Designing a nanobody against the metallochaperone ArsD

The target is the bacterial arsenite efflux transporter metallochaperone ArsD: MKKLEFFEPAMCCDTGLCGPSIDPELLRVATVVEEVLKSGNYVSRHNLKSDPDAFVTNETVAGILKELGIDSLPITLVDGKVVATGSYPSNERISELLDFELNSAPEPATEDSSCCCPPAASDEGTCCC

The starting binder is a nanobody: EVQLVESGGGLVQAGGSLRLSCVASGITVEHSLLAWYRQPPGNERDWVATIDRHGTEYADSVKGRFTVSRDNAKNTLYLQMNSLEPEDTATYYCWDFFNNIWGQGTLVTVSS

In silico complex, binder last:
Amino acid sequence: MKKLEFFEPAMCCDTGLCGPSIDPELLRVATVVEEVLKSGNYVSRHNLKSDPDAFVTNETVAGILKELGIDSLPITLVDGKVVATGSYPSNERISELLDFELNSAPEPATEDSSCCCPPAASDEGTCCC
Amino acid sequence: EVQLVESGGGLVQAGGSLRLSCVASGITVEHSLLAWYRQPPGNERDWVATIDRHGTEYADSVKGRFTVSRDNAKNTLYLQMNSLEPEDTATYYCWDFFNNIWGQGTLVTVSS
């Protein structure tokens, strides 16, 4: 049983879904979180906006922020060990670290723009963000 | 011991301006990761802005209206709030990430 922890920047939504905007990485991470929960491993997401105490109580996370600053977020830990900073780890990396194969982890809903445009909505004038 | 003391809150009419101060002791604001948060009455604490040695970040709701700055000689963090709206009514806190120290807060009330 492994513990996967995400420490996310304040600019992200509390749930990993930013209301009117969609970030493909956040969608992928939300899928990963669901699959990890189903696997019986522990997973948590902490956002600096709503959960600043988690960042200060984790000495590893606090140390990284002290050294590298806020640009080091997101930070990902597995069993307290840093596995990614500044970006989210790949599904393949997470699978390796958790000794658990993530399901078909196709690229999170294929978002080919900076907005939350579904592929079928190619004619929309402004992407939702 | 690390201390943060906010001041400058008060009652202001919509469209007005206030400058909040957060005087620090036990840390050097120049080398710290500091933030402003606010808690509207009856609501959850909300992030306003962050400043560290690399720059500043602002919540979308305050971008363009609020400015964070430091006076390293006075070891003080400021929040300049312009074009205030009733939705900005809250208790404003400064926070030092590295020591996990919060100030006691200063109340800002924006009347319509």

Our site on ArsD takes in Pro9, Ala10 and a stretch of helices and loops from Leu48 to Asp71, where hydrophobic and charged side chains mingle. Residues are numbered sequentially along each chain, not by an antibody scheme. All the structures and binding effects here are computed, and none is measured in a laboratory. Each trial mutates the binder's parent sequence, meaning the best design so far.

In trial 1, p.Phe97Gly/p.Phe98Trp in CDR3 is expected to hurt. One aromatic side chain disappears and its neighbour grows. Neither the starting nanobody nor this variant can be placed reliably on ArsD, so contacts cannot explain the result.

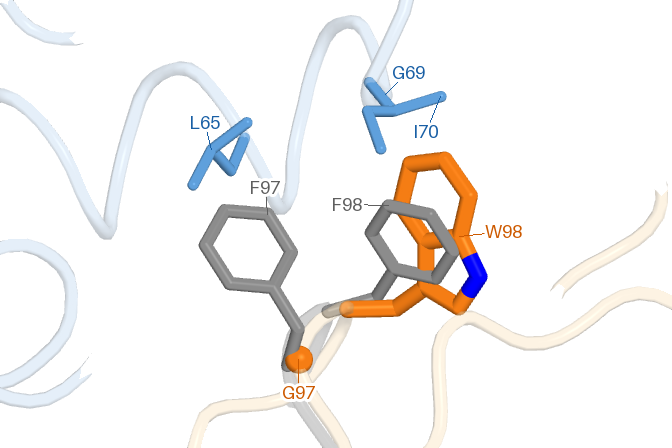
The p.Phe97Gly/p.Phe98Trp pair, with the old binder overlaid on the new pose, old side chains gray, new ones orange and target Leu65, Gly69 and Ile70 blue. Only one of the repeated predictions is pictured each time, with dashes for its possible hydrogen bonds; the text goes by what most predictions agree on, which may be fewer bonds.

Trial 2, p.Tyr58Asp/p.Phe98Tyr, leaves predicted binding essentially unchanged. CDR2 trades a ring for an acid, and a CDR3 ring gains a hydroxyl. There is still no dependable binding mode, and we keep the starting sequence.

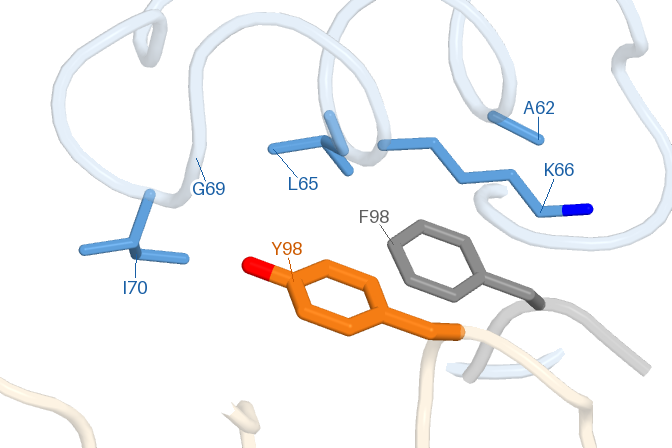
The p.Phe98Tyr mutation beside target Ala62, Leu65, Lys66 and Ile70.

With p.Asp52Tyr/p.Phe98Thr in trial 3, predicted binding is weaker. This time CDR2 gains a ring and CDR3 loses one. The complex remains too uncertain to show why that matters, and the pair is dropped.

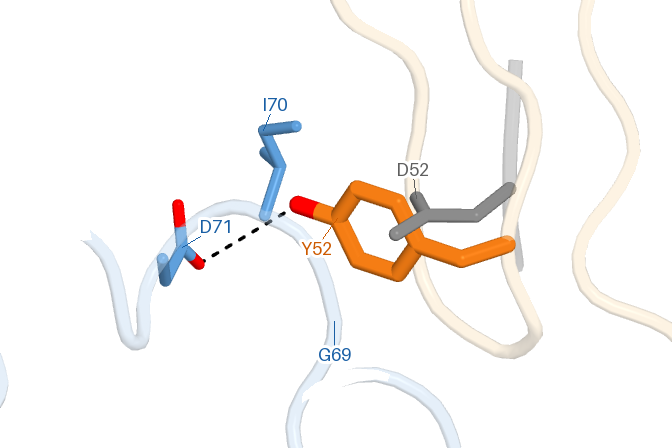
The p.Asp52Tyr mutation with target Gly69, Ile70 and Asp71.

Trial 4 brings p.Gly55Arg/p.Phe98Glu, and predicted binding is far stronger. The nanobody now takes up a defined position. In CDR2, Arg55 lies against target Ile70 and forms a salt bridge with target Asp71. In CDR3, Glu98 rests along target Lys66 and pairs with its positive charge. Matching charges at two separate points plausibly fixes the orientation, although we cannot divide the credit between the mutations. Both enter the parent sequence.

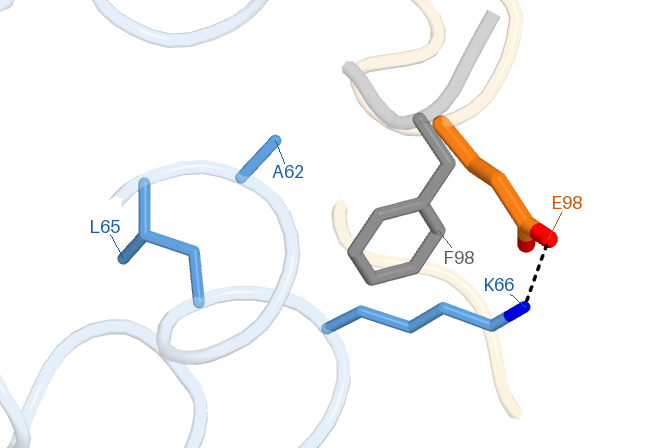
The p.Phe98Glu mutation near target Ala62, Leu65 and Lys66.

In trial 5, p.Glu57Lys/p.Phe97Met is expected to hurt badly. In the parent sequence, Glu57 of CDR2 touches target Ile70, while Phe97 covers a largely hydrophobic patch made by target Phe55, Val56, Ala62, Leu65 and Lys66. The variant has no reliable placement. Reversing the charge, replacing the ring with a flexible chain, or both could be responsible.

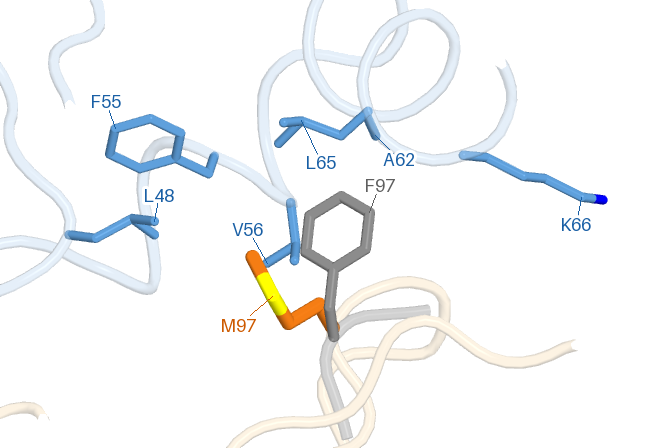
The p.Phe97Met mutation among target Phe55, Val56, Ala62 and Leu65.

Trial 6, p.Asp52Glu/p.Glu98Gly, makes predicted binding much weaker. Binder Asp52 ordinarily sits against target Ile70 and hydrogen bonds to its backbone, a geometry that an extra methylene may upset. Glycine at 98, meanwhile, cannot make the salt bridge to target Lys66. The defined binding mode is lost, and the parent sequence stands.

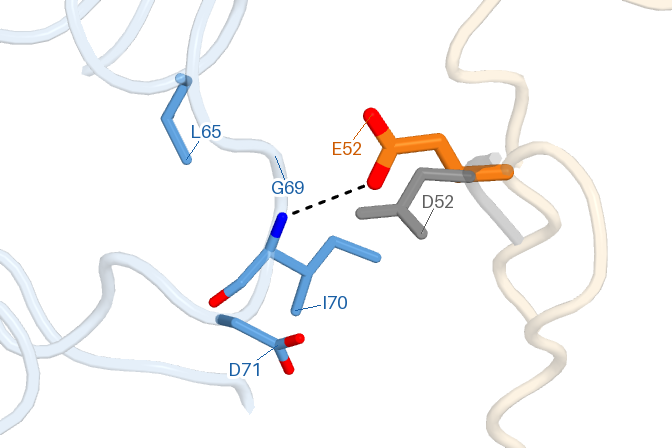
The p.Asp52Glu mutation next to target Gly69, Ile70 and Asp71.

Trial 7 introduces p.His54Arg/p.Phe97His, which is expected to help. Binder His97 keeps a ring against target Phe55, Ala62 and Leu65, gives up the contacts with Val56 and Lys66, and adds a hydrogen bond to the Phe55 backbone. In CDR2, His54 only grazes target Leu68 and Asp71, and the arginine replacing it finds no consistent partner. Binder Asp52 also stops packing against target Ile70.

The new hydrogen bond is an attractive explanation, since histidine can cover nonpolar surface while satisfying a backbone polar group, but its effect is not isolated. Both mutations are carried forward.

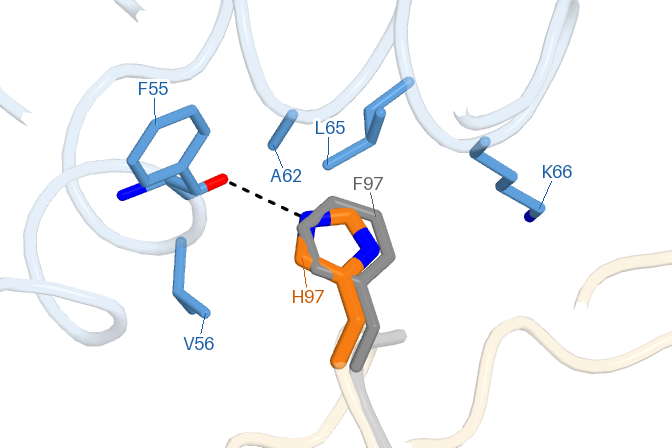
The p.Phe97His mutation with target Phe55, Val56, Ala62, Leu65 and Lys66.

For p.Leu33Tyr/p.Asn100Tyr, in trial 8, predicted binding is far weaker. Leu33 of CDR1 normally meets target Leu65, and Asn100 of CDR3 hydrogen bonds to target Asp53 while leaning on Val56. With the tyrosines, no convincing complex forms, perhaps because one or both rings are too bulky.

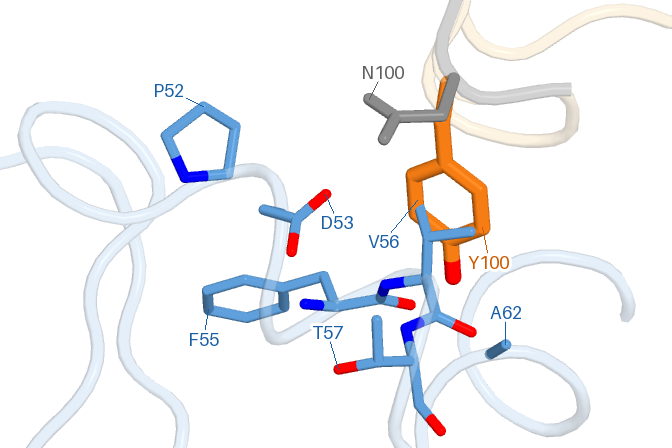
The p.Asn100Tyr mutation, overlaid on the earlier pose, near target Pro52, Asp53 and Val56.

Trial 9, p.Asp52Tyr/p.Arg53Asn, is expected to hurt a great deal. Both original CDR2 residues hydrogen bond to the target's backbone: Asp52 at Ile70, while also touching Gly69, and Arg53 at Glu67. Such bonds depend on reach and direction, which a large ring and a shorter amide may not supply. The variant's position becomes uncertain, and it is set aside.

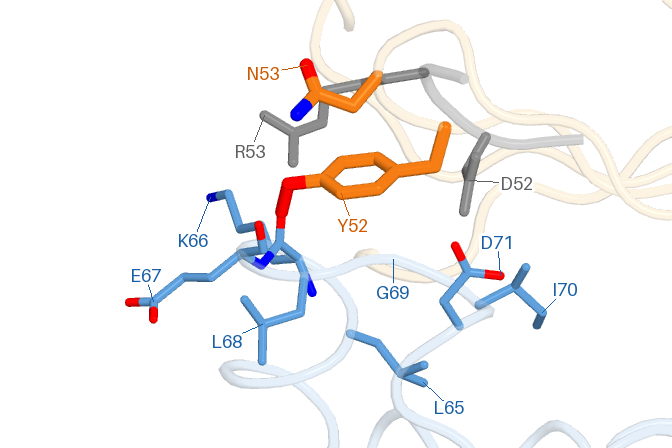
The p.Asp52Tyr/p.Arg53Asn pair alongside target Leu65 through Asp71.

In trial 10, p.Leu33Arg/p.Asn100Ile gives much weaker predicted binding. Arginine brings a charge to the position that meets hydrophobic target Leu65, and isoleucine has no side-chain donor for target Asp53. Either mismatch could matter, though without a trustworthy structure we are reasoning from the old contacts.

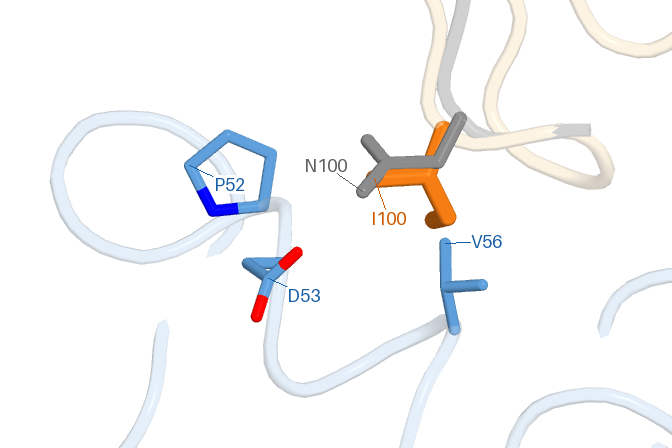
The p.Asn100Ile mutation, superimposed on the earlier pose, with target Pro52, Asp53 and Val56.

With p.Arg55Ser/p.His97Leu in trial 11, predicted binding weakens sharply. Serine cannot replace the salt bridge to target Asp71. Leucine is hydrophobic enough for the patch around target Phe55, but has neither a flat ring nor a hydrogen-bonding side chain. The nanobody no longer settles in one clear position, and either loss may contribute.

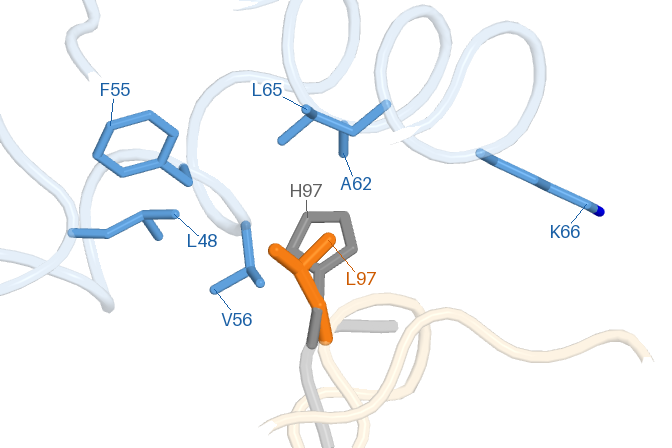
The p.His97Leu mutation amid target Phe55, Val56, Ala62 and Leu65.

Trial 12 combines p.Leu33Trp/p.His97Asn and is expected to hurt severely. No credible binding mode remains. Tryptophan may crowd target Leu65 where leucine fits. Asparagine can hydrogen bond, but offers less surface than histidine to target Phe55, Ala62 and Leu65.

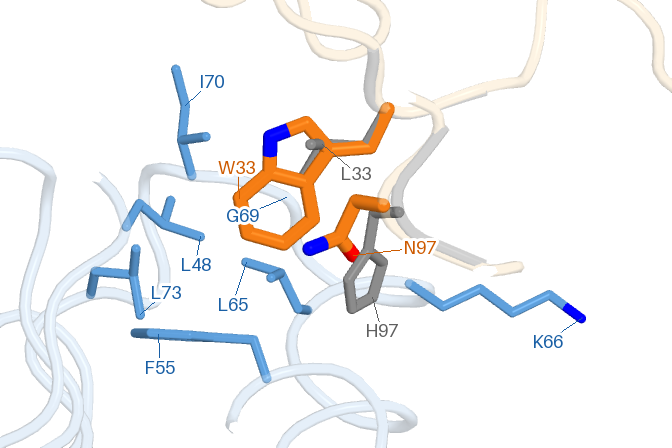
The p.Leu33Trp/p.His97Asn pair, overlaid on the earlier pose, with target Phe55, Leu65, Gly69 and Ile70.

After p.Asp52Trp/p.Asn100Arg in trial 13, predicted binding is far weaker. Two compact binder residues, which hydrogen bond to the target's Ile70 backbone and Asp53 respectively, give way to much larger ones. Arginine could in principle pair with Asp53, yet the complex loses definition, so size may be the problem at either position. The parent sequence is still the one from trial 7.

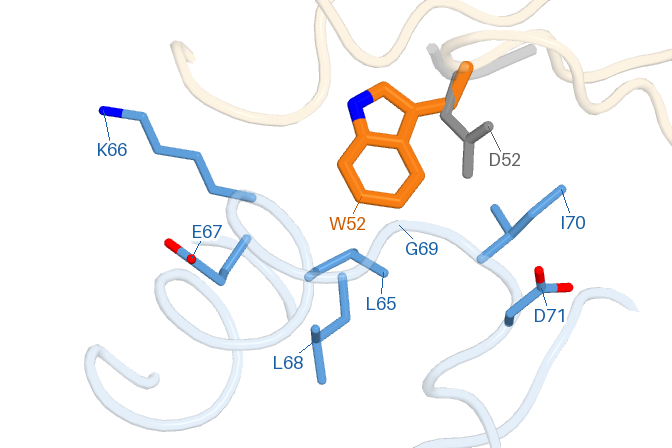
The p.Asp52Trp mutation, superimposed on the earlier pose, beside target Leu65 through Asp71.

Trial 14, p.Arg55Leu/p.His97Phe, is expected to hurt. Here the complex stays well defined. Binder Leu55 touches target Ile70 and Asp71 but forms no salt bridge, and Phe97 regains target Val56 while losing the bond to the Phe55 backbone. Elsewhere, binder Arg54 takes over the pairing with Asp71, binder Glu57 meets Ile70, and binder Leu33 loses contact with target Leu65. The substitute salt bridge and the retained ring may limit the damage, but neither mutation is kept.

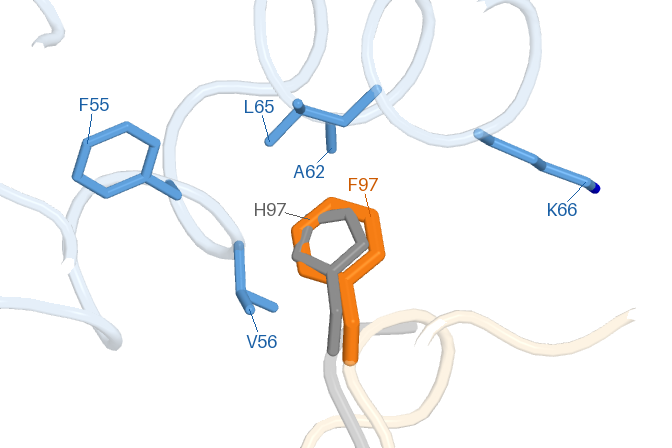
The p.His97Phe mutation facing target Phe55, Val56, Ala62 and Leu65.

In trial 15, p.His31Leu/p.Ile51Ser makes predicted binding stronger. Position 31 in CDR1 has no lasting contact with ArsD before or after. Position 51 in CDR2 goes from no consistent contact to just brushing target Ile70, and neighbouring Asp52 packs against Ile70 once more. A small adjustment of the loop is possible, but the direct contacts do not explain the gain. Both mutations are retained.

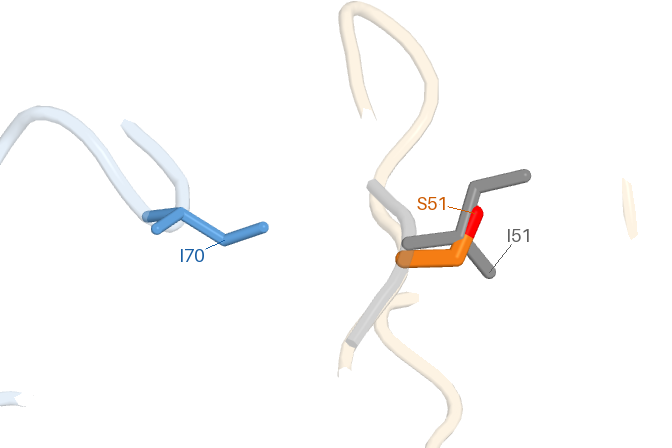
The p.Ile51Ser mutation near target Ile70.

The best design overall therefore carries p.His31Leu/p.Ile51Ser/p.His54Arg/p.Gly55Arg/p.Phe97His/p.Phe98Glu. Its predicted binding is far stronger than that of the starting nanobody, with moderate confidence in the modelled interface.

Its sequence is: EVQLVESGGGLVQAGGSLRLSCVASGITVELSLLAWYRQPPGNERDWVATSDRRRTEYADSVKGRFTVSRDNAKNTLYLQMNSLEPEDTATYYCWDHENNIWGQGTLVTVSS

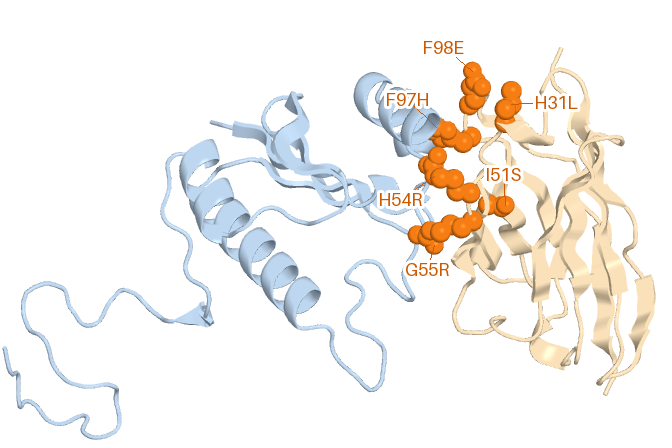
The whole final complex, with the target pale blue, the binder pale orange and side chains that differ from the start as orange spheres.

So what does ArsD want from a binder? Mutations always come in pairs here, so preferences at single positions are inferences. The predictions favor complementary charges, with binder Arg55 facing target Asp71 and binder Glu98 facing target Lys66. They favor a ring at 97 for the patch of target Phe55, Ala62 and Leu65, preferably histidine with its backbone hydrogen bond. They also favor compact polar binder residues, Asp52 for the target's Ile70 backbone and Asn100 for its Asp53, along with leucine at 33 against its Leu65.

Other contacts complete the final model. In CDR2, Thr50 and Glu57 flank target Ile70, and Arg54 hydrogen bonds to the target's Leu68 backbone. Binder Trp95 and framework Tyr37, Arg45 and Trp102 gather around target Pro52, while framework Asp46 and Trp47 engage target Lys49.

The predictions argue against larger side chains at binder positions 33, 52 and 100, against removing the charge at 55 or 98, and against giving up the ring at 97.